Designing a minibinder against serine acetyltransferase

The binder covered a largely helical surface of serine acetyltransferase from Bacteroidota, a stretch of aliphatic and aromatic side chains bordered by positively charged ones. The binder itself was a miniprotein of 71 residues in three helices. All structures and outcomes described here came from computational prediction, not measurement, and real binding may differ.

Target sequence: MKPHMLKCDSHRYIKKGENKSLRKVLGGPGVRFMYLFRMCNIYGALHPLGVIARFFFRRMQVKYGFQIPHTCKIGSGLFLGHYGSIVINQHAVLGENCNVAQGVTVGHVSRGAKKGSPIIGNRVWIGANAVVVGNVKIGNDVLIAPLSFVNFDVPDHAVVVGNPAKIVSMKGSEGYIKNV

Starting binder: MSDEEFEKELMKFMAKEGLEMVEEMLEAFESGDEKAAEYKEEFADLVDPENKEQFIEMLEYYREQLKEMLS

Predicted complex (target, then binder):
Amino acid sequence: MKPHMLKCDSHRYIKKGENKSLRKVLGGPGVRFMYLFRMCNIYGALHPLGVIARFFFRRMQVKYGFQIPHTCKIGSGLFLGHYGSIVINQHAVLGENCNVAQGVTVGHVSRGAKKGSPIIGNRVWIGANAVVVGNVKIGNDVLIAPLSFVNFDVPDHAVVVGNPAKIVSMKGSEGYIKNV
Amino acid sequence: MSDEEFEKELMKFMAKEGLEMVEEMLEAFESGDEKAAEYKEEFADLVDPENKEQFIEMLEYYREQLKEMLS
């Protein structure tokens, strides 16, 4: 189970089968971060590998701005193509094969009708500097354009754009989610 | 590659990387390198940063565990 997730994660970053060694595959910040994310979930805090994983994981969080707790519920295949400040609240849920670009916030809202954190489906493409906040449901195959502010439920296959965001089509994320 | 083979390779990769870092940390403490202070602060959640002996004991324990995983 856990090794399957690691294969799915790394597959998102491998190009054309070159440099298949594990060391080469884990060369990029995004894939290495996800590897450590999974290791923190496989091994406990007192296990030697768990301690080592958490050490490196914390350093990557600071160095590359990946503010993504290892306790987040994230399905296989998360793609972090560009580093930079990324914030995902610990109570947020992301499905399988999502893309999260630099500058994205998936955030908690502390009060009001949308109090809580987002639940995001499968194959969601979240563009640079987009903000998704509150207890909202983002469907499967959604495309969230860069710089969008999303604080409402988004149906499957929607394309949302703007601040405040609006649904502008139902063409979804097809063609944007690679190496599944 | 089977899932089991992939897991074994990942474990060895992690153990090897971890062993290198643990040995670097132990060297810093032995030589009095300023990096030793940085390592203590990074592990403040696990050990008292004022207790150097406890930190070294933890590192030596993990070094042995990691070597065993690679053997």

At the start, binder helix 1 ran from target Leu6 and Lys7, past Tyr35, to Phe55 and Phe56. Helix 2 met target Val51, Phe55 and Arg59, and helix 3 lay over the region around target Pro48. Each variant was made from, and compared with, the best design up to that point, called the working design.

Variant 1. Given E9Q, the binder was predicted to bind about as well as before. Glu9 in helix 1 had only grazed target Leu22, whereas the uncharged Gln9 rested against it. Elsewhere, binder Phe13 and Glu17 both lost touch with target Arg23. The gain and losses may have cancelled, or each may have mattered little. The edit was not kept.

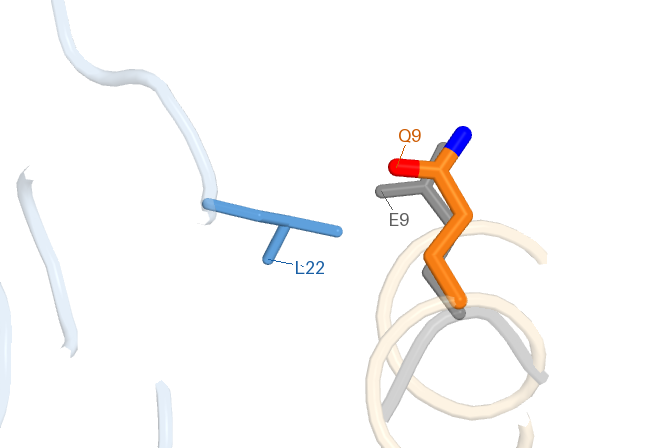
E9Q beside target Leu22, with the old side chain in gray, the new one in orange and the target in blue. Only one of the repeated predictions is pictured each time, with dashes for its possible hydrogen bonds; only those that persist from model to model count as bonds in the text.

Variant 2. In the model, D3I with F6Y appeared to be neutral. In helix 1, Ile3 touched target His4, giving up the contact with Pro3 and the salt bridge to Lys7 that Asp3 had made. Tyr6 kept the phenylalanine's contacts with target Leu6, Lys7 and Leu22 and added a hydrogen bond to Ser10. One polar interaction may have paid for the other, though the edits were not separated. Neither was kept.

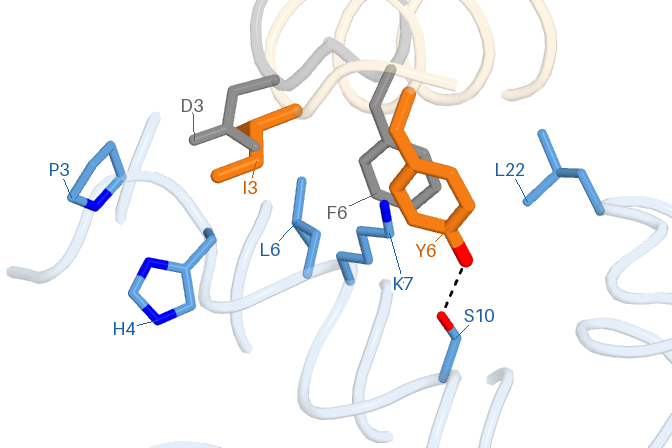
D3I and F6Y with target Pro3, His4, Leu6, Lys7, Ser10 and Leu22.

Variant 3. L66Y with M69Q gave a binder computed to be on par with the working design. In helix 3, Tyr66 retained the leucine's contacts with target Pro48 and Ile52 and formed a hydrogen bond to the Pro48 backbone. Met69 had covered target Pro48 and Leu49, but the polar Gln69 merely brushed Leu49, which may have offset the new bond. The working design stayed as it was.

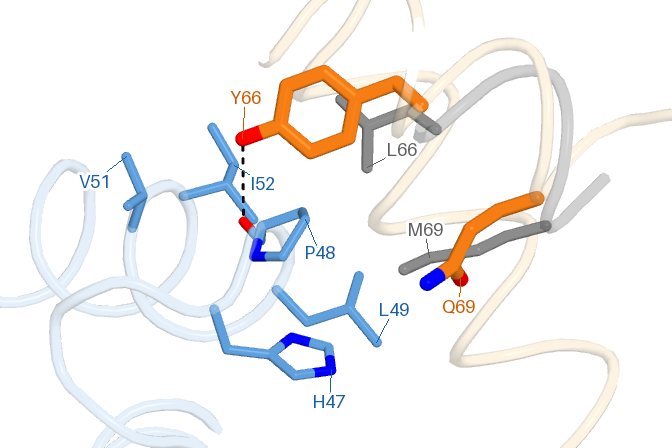
L66Y and M69Q with target His47, Pro48, Leu49, Val51 and Ile52.

Variant 4. E42R was predicted to be unfavorable for binding. Glu42 in helix 2 had lain against target Phe55, with a backbone hydrogen bond to Arg58 and a salt bridge to Arg59. The variant could not be placed reliably on the target, so its contacts were unknown. Putting a positive charge beside these arginines plausibly turned attraction into repulsion, and Glu42 was retained.

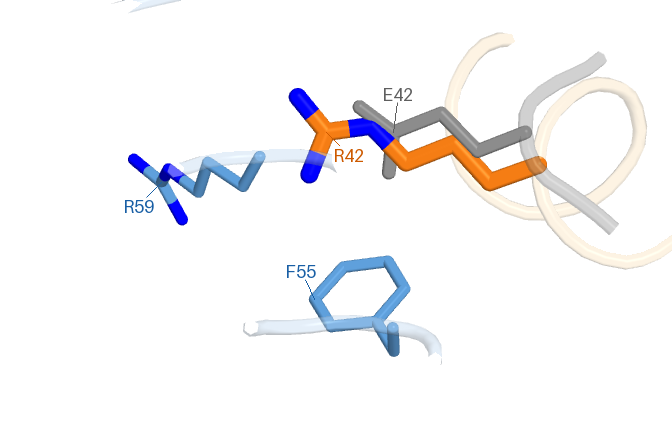
E42R with target Phe55 and Arg59.

Variant 5. With G18V, modelled binding deteriorated against the working design. Gly18 in helix 1 had made only glancing contact with target Ile52, and no trustworthy arrangement emerged for the valine variant. Glycine lets a helix approach its neighbors closely, so there may have been no room for a branched side chain. The edit was dropped.

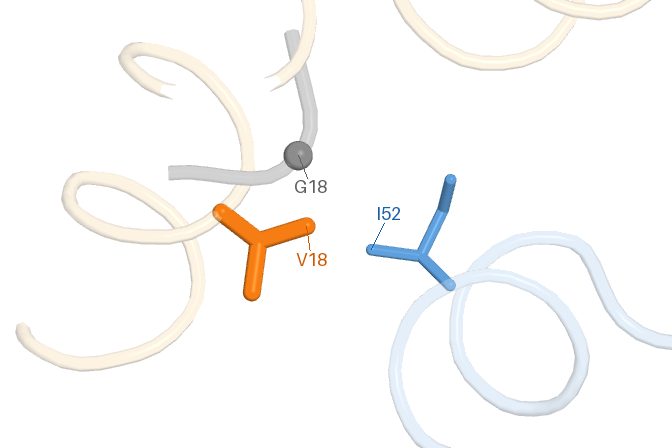
G18V beside target Ile52.

Variant 6. Given M21L and A37P, the binder was expected to bind better. Leu21 in helix 1 lay against target Phe55 and Phe56, as Met21 had, while position 37 in helix 2 made no lasting target contact as either residue. Binder Met14 gained a backbone hydrogen bond to target Tyr35, and binder Phe13 and Glu17 lost target Arg23. The less flexible leucine may have suited the aromatic rings, or proline may have adjusted the binder's shape, but the contacts did not settle it. Both edits entered the working design.

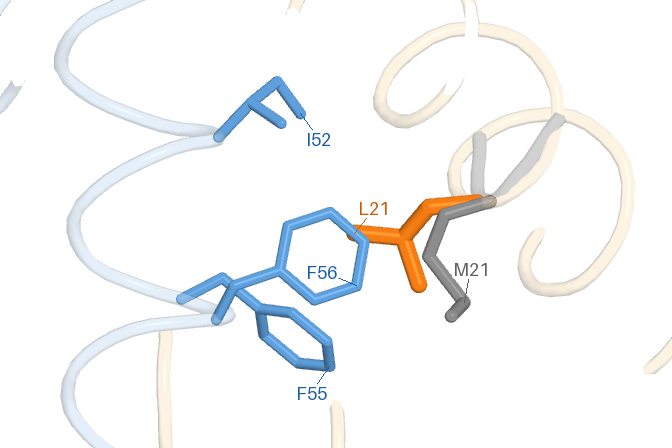
M21L with target Ile52, Phe55 and Phe56.

Variant 7. By the prediction, E9D with E42R appeared to compromise binding. Binder position 9 only skimmed target Leu22, before and after. Arg42 still leaned on target Phe55, but the salt bridge to Arg59 gave way to like charges close together. Because E42R alone had also fared worse, the charge reversal was the likelier cause. Neither edit was kept.

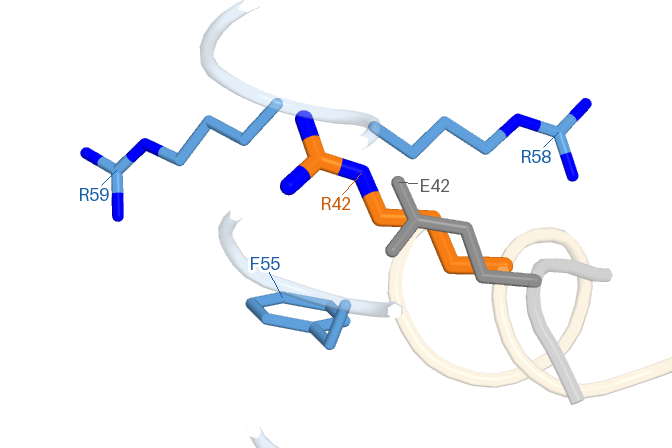
E42R with target Phe55, Arg58 and Arg59.

Variant 8. L66F gave a binder predicted to be tighter than the working design. By this stage, Leu66 in helix 3 scarcely reached target Pro48, Leu49 and Ile52, whereas Phe66 settled against them. The larger ring probably filled space over this hydrophobic patch. Binder Glu42 also gained a salt bridge to target Arg58, while binder Met69 lost contact with target Pro48. L66F was carried forward.

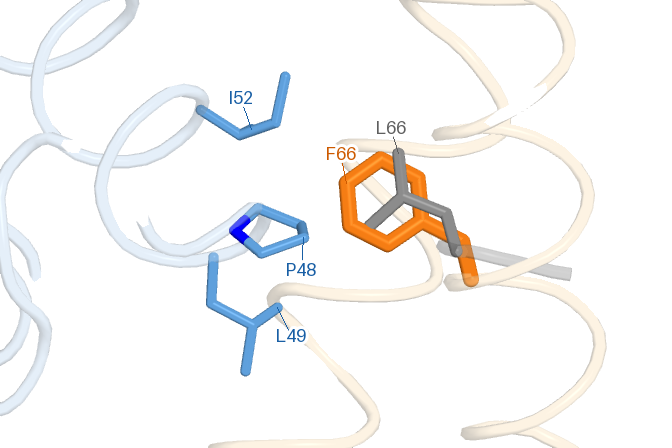
L66F with target Pro48, Leu49 and Ile52.

Variant 9. L10A was computed to be strongly favorable for binding. Leu10 in helix 1 had contacted target Leu6, Leu22 and Tyr35, and Ala10 kept only the Leu6 contact and the backbone hydrogen bond to Tyr35. However, binder Phe6 now reached target Ser10 and Val25, and binder Glu7 formed a hydrogen bond to the backbone of target Met5. Binder Met1 and Asp3 lost their polar links to target Lys7. The smaller side chain may have let the helix seat itself better, a reminder to look beyond the edited residue. L10A joined the working design.

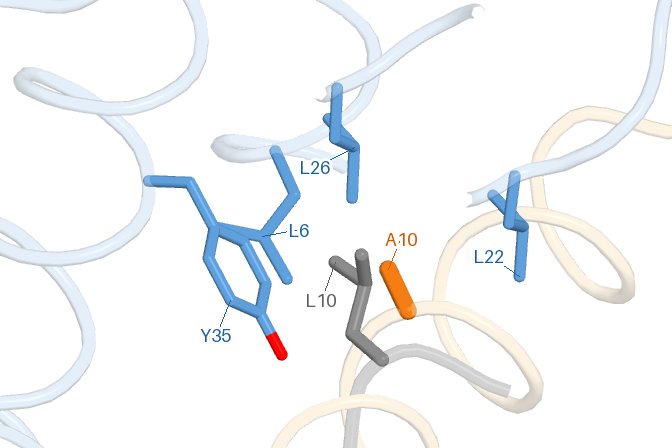
L10A with target Leu6, Leu22, Leu26 and Tyr35.

Variant 10. With F13I, predicted binding held about steady. Ile13 in helix 1 touched target Leu22, Arg23, Leu26 and Tyr35, just as Phe13 had, suggesting that hydrophobic bulk could serve here without an aromatic ring. The start of the binder regained its polar links to target Lys7 but lost contacts with His4, Met5 and Val25. The working design kept Phe13.

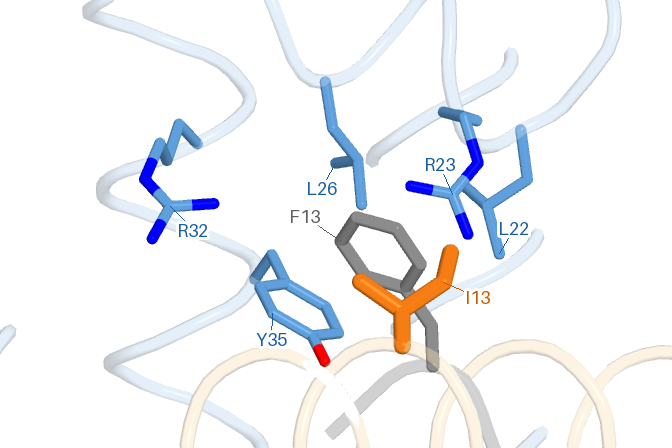
F13I with target Leu22, Arg23, Leu26, Arg32 and Tyr35.

Variant 11. Given F43M, the binder was expected to bind far worse. Phe43 in helix 2 had spanned target Val51 and Phe55, but Met43 reached only Phe55. Contacts also shifted in helix 1, where Phe6 lost target Val25. The rigid ring may have both covered Val51 and braced the binder in a way that flexible methionine could not. The edit was discarded.

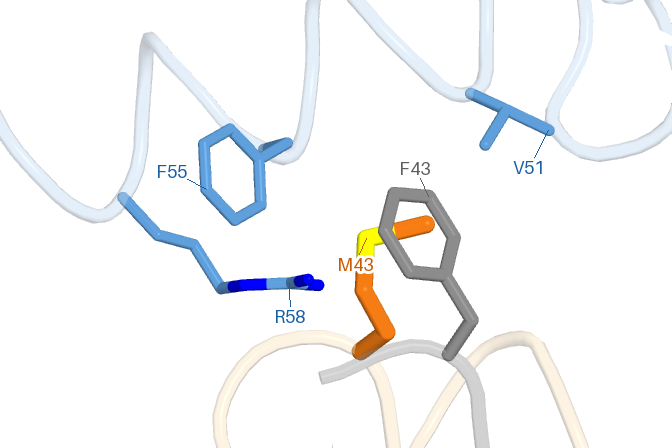
F43M with target Val51, Phe55 and Arg58.

Variant 12. In the model, F6M with M14F appeared to compromise binding severely. In helix 1, Phe6 had contacted target Leu6, Lys7, Ser10, Leu22 and Val25, of which Met6 kept only Lys7. Phe14 held on to target Tyr35, Leu36 and Met39 and added Leu26, but lost Leu49, Ala53, Phe56 and the backbone hydrogen bond to Tyr35. Both replacements were hydrophobic, so shape was probably the problem, though either could have been responsible. Neither was kept.

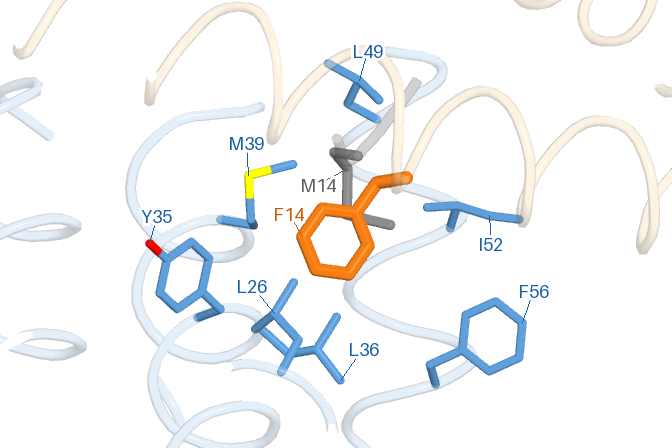
M14F with target Leu26, Tyr35, Leu36, Met39, Leu49, Ile52 and Phe56.

Variant 13. M11L with F43M gave a binder predicted to be much looser than the working design. Met11 in helix 1 had touched target Leu6, Met39, Ile42 and Tyr43, while the shorter Leu11 reached only Met39 and Tyr43. Binder Met43 again missed target Val51. Since F43M alone had caused a large setback, the cost of M11L, if any, remained unknown. Both were dropped.

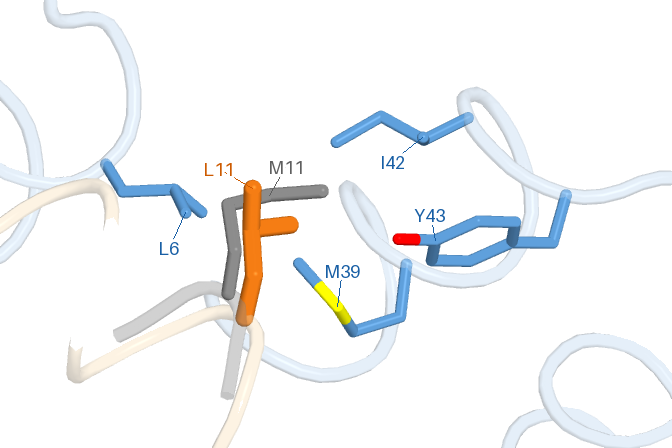
M11L with target Leu6, Met39, Ile42 and Tyr43.

Variant 14. G18F was computed to be highly unfavorable for binding. Where binder Gly18 had just brushed target Ile52, phenylalanine left no dependable model of the complex from which to read contacts. Together with the valine result, this suggested that the site had little room for a side chain. Gly18 stayed.

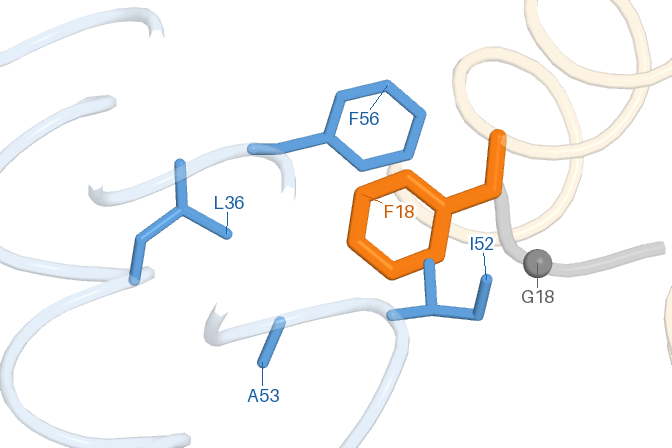
G18F with target Leu36, Ile52, Ala53 and Phe56.

Variant 15. With L46A, modelled binding fell below that of the working design. The binder's Leu46, in helix 2, had rested on target Val51, whereas Ala46 hardly reached that residue or the target's own Leu46. Binder Phe6 also lost target Ser10 and Val25. Trimming this side chain probably removed useful hydrophobic cover, and the edit was not kept.

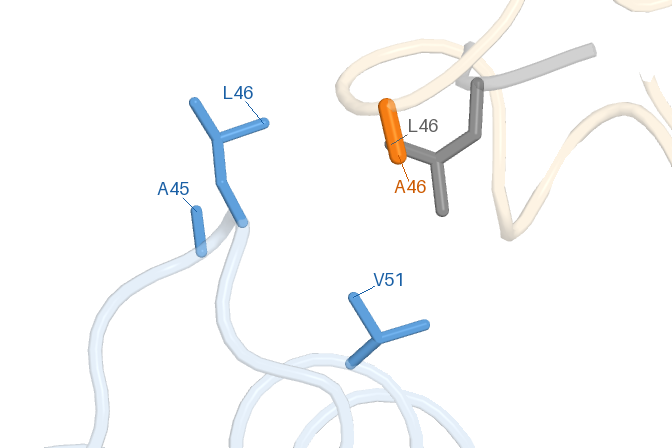
Binder edit L46A with target Ala45, Leu46 and Val51.

Variant 16. Given F6M and G18S, the binder was predicted to bind far worse. Before these helix 1 edits, Phe6 had sat among target Leu6, Leu22 and their neighbors, with Gly18 near target Ile52. Afterward, the binder's placement was too uncertain to interpret. Both positions had featured in earlier setbacks, so whether serine alone would be tolerated remained open. The working design was unchanged.

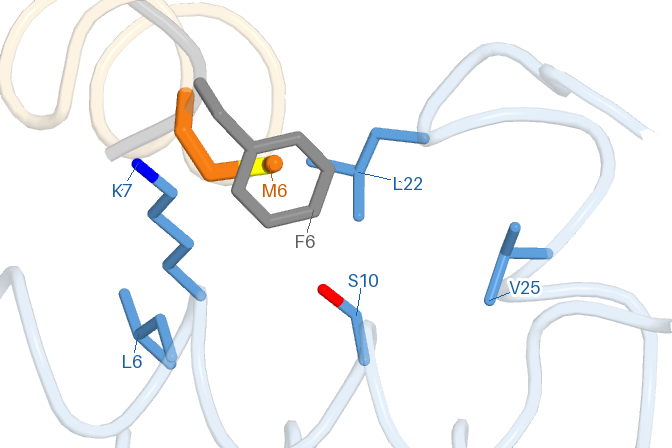
F6M with target Leu6, Lys7, Ser10, Leu22 and Val25.

Variant 17. By the prediction, L46M appeared to weaken binding. Met46 in helix 2 contacted target Val51 just as leucine had, so the contacts did not explain the result. With alanine also disfavored, leucine's particular size and branched shape may have fitted best. The edit was not kept.

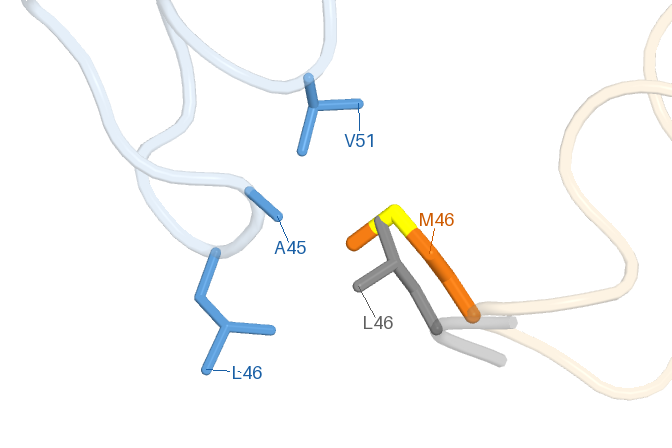
Binder edit L46M with target Ala45, Leu46 and Val51.

The best design overall was variant 9, which carried L10A, M21L, A37P and L66F. It was predicted to bind far better than the starting binder, and its interface was modelled with confidence.

Final binder: MSDEEFEKEAMKFMAKEGLELVEEMLEAFESGDEKAPEYKEEFADLVDPENKEQFIEMLEYYREQFKEMLS

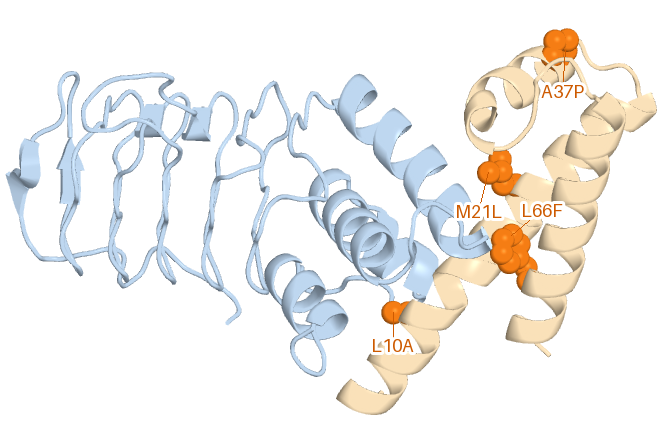
The final complex, with the target in pale blue, the binder in pale orange and the side chains changed by L10A, M21L, A37P and L66F as orange spheres.

Against this target, the predictions favored a closely fitted hydrophobic face, much of it supplied by helix 1. Binder Phe6 covered the area around target Leu6 and Leu22, binder Met11 and Met14 flanked target Met39, and binder Leu21 met target Phe55 and Phe56, although none of these positions was edited alone. Position 13 accepted either phenylalanine or isoleucine. Between these bulky residues, the predictions favored small ones: alanine at position 10 and glycine at 18.

On the other helices, they favored phenylalanine at 43 across target Val51 and Phe55, leucine at 46 against target Val51, and phenylalanine at 66 over target Pro48, Leu49 and Ile52. Acidic side chains matched the positive border, with binder Glu42 facing target Arg59, binder Glu17 facing target Arg23 and Arg32, and binder Glu20 also reaching Arg23. Polar links to target Lys7 and Arg23 could be lost in variants that held steady or improved. The changes to avoid, by these predictions, were a positive charge at binder position 42, bulk at 10 or 18, methionine in place of the ring at 43, alanine or methionine at 46, and the paired edits that included F6M.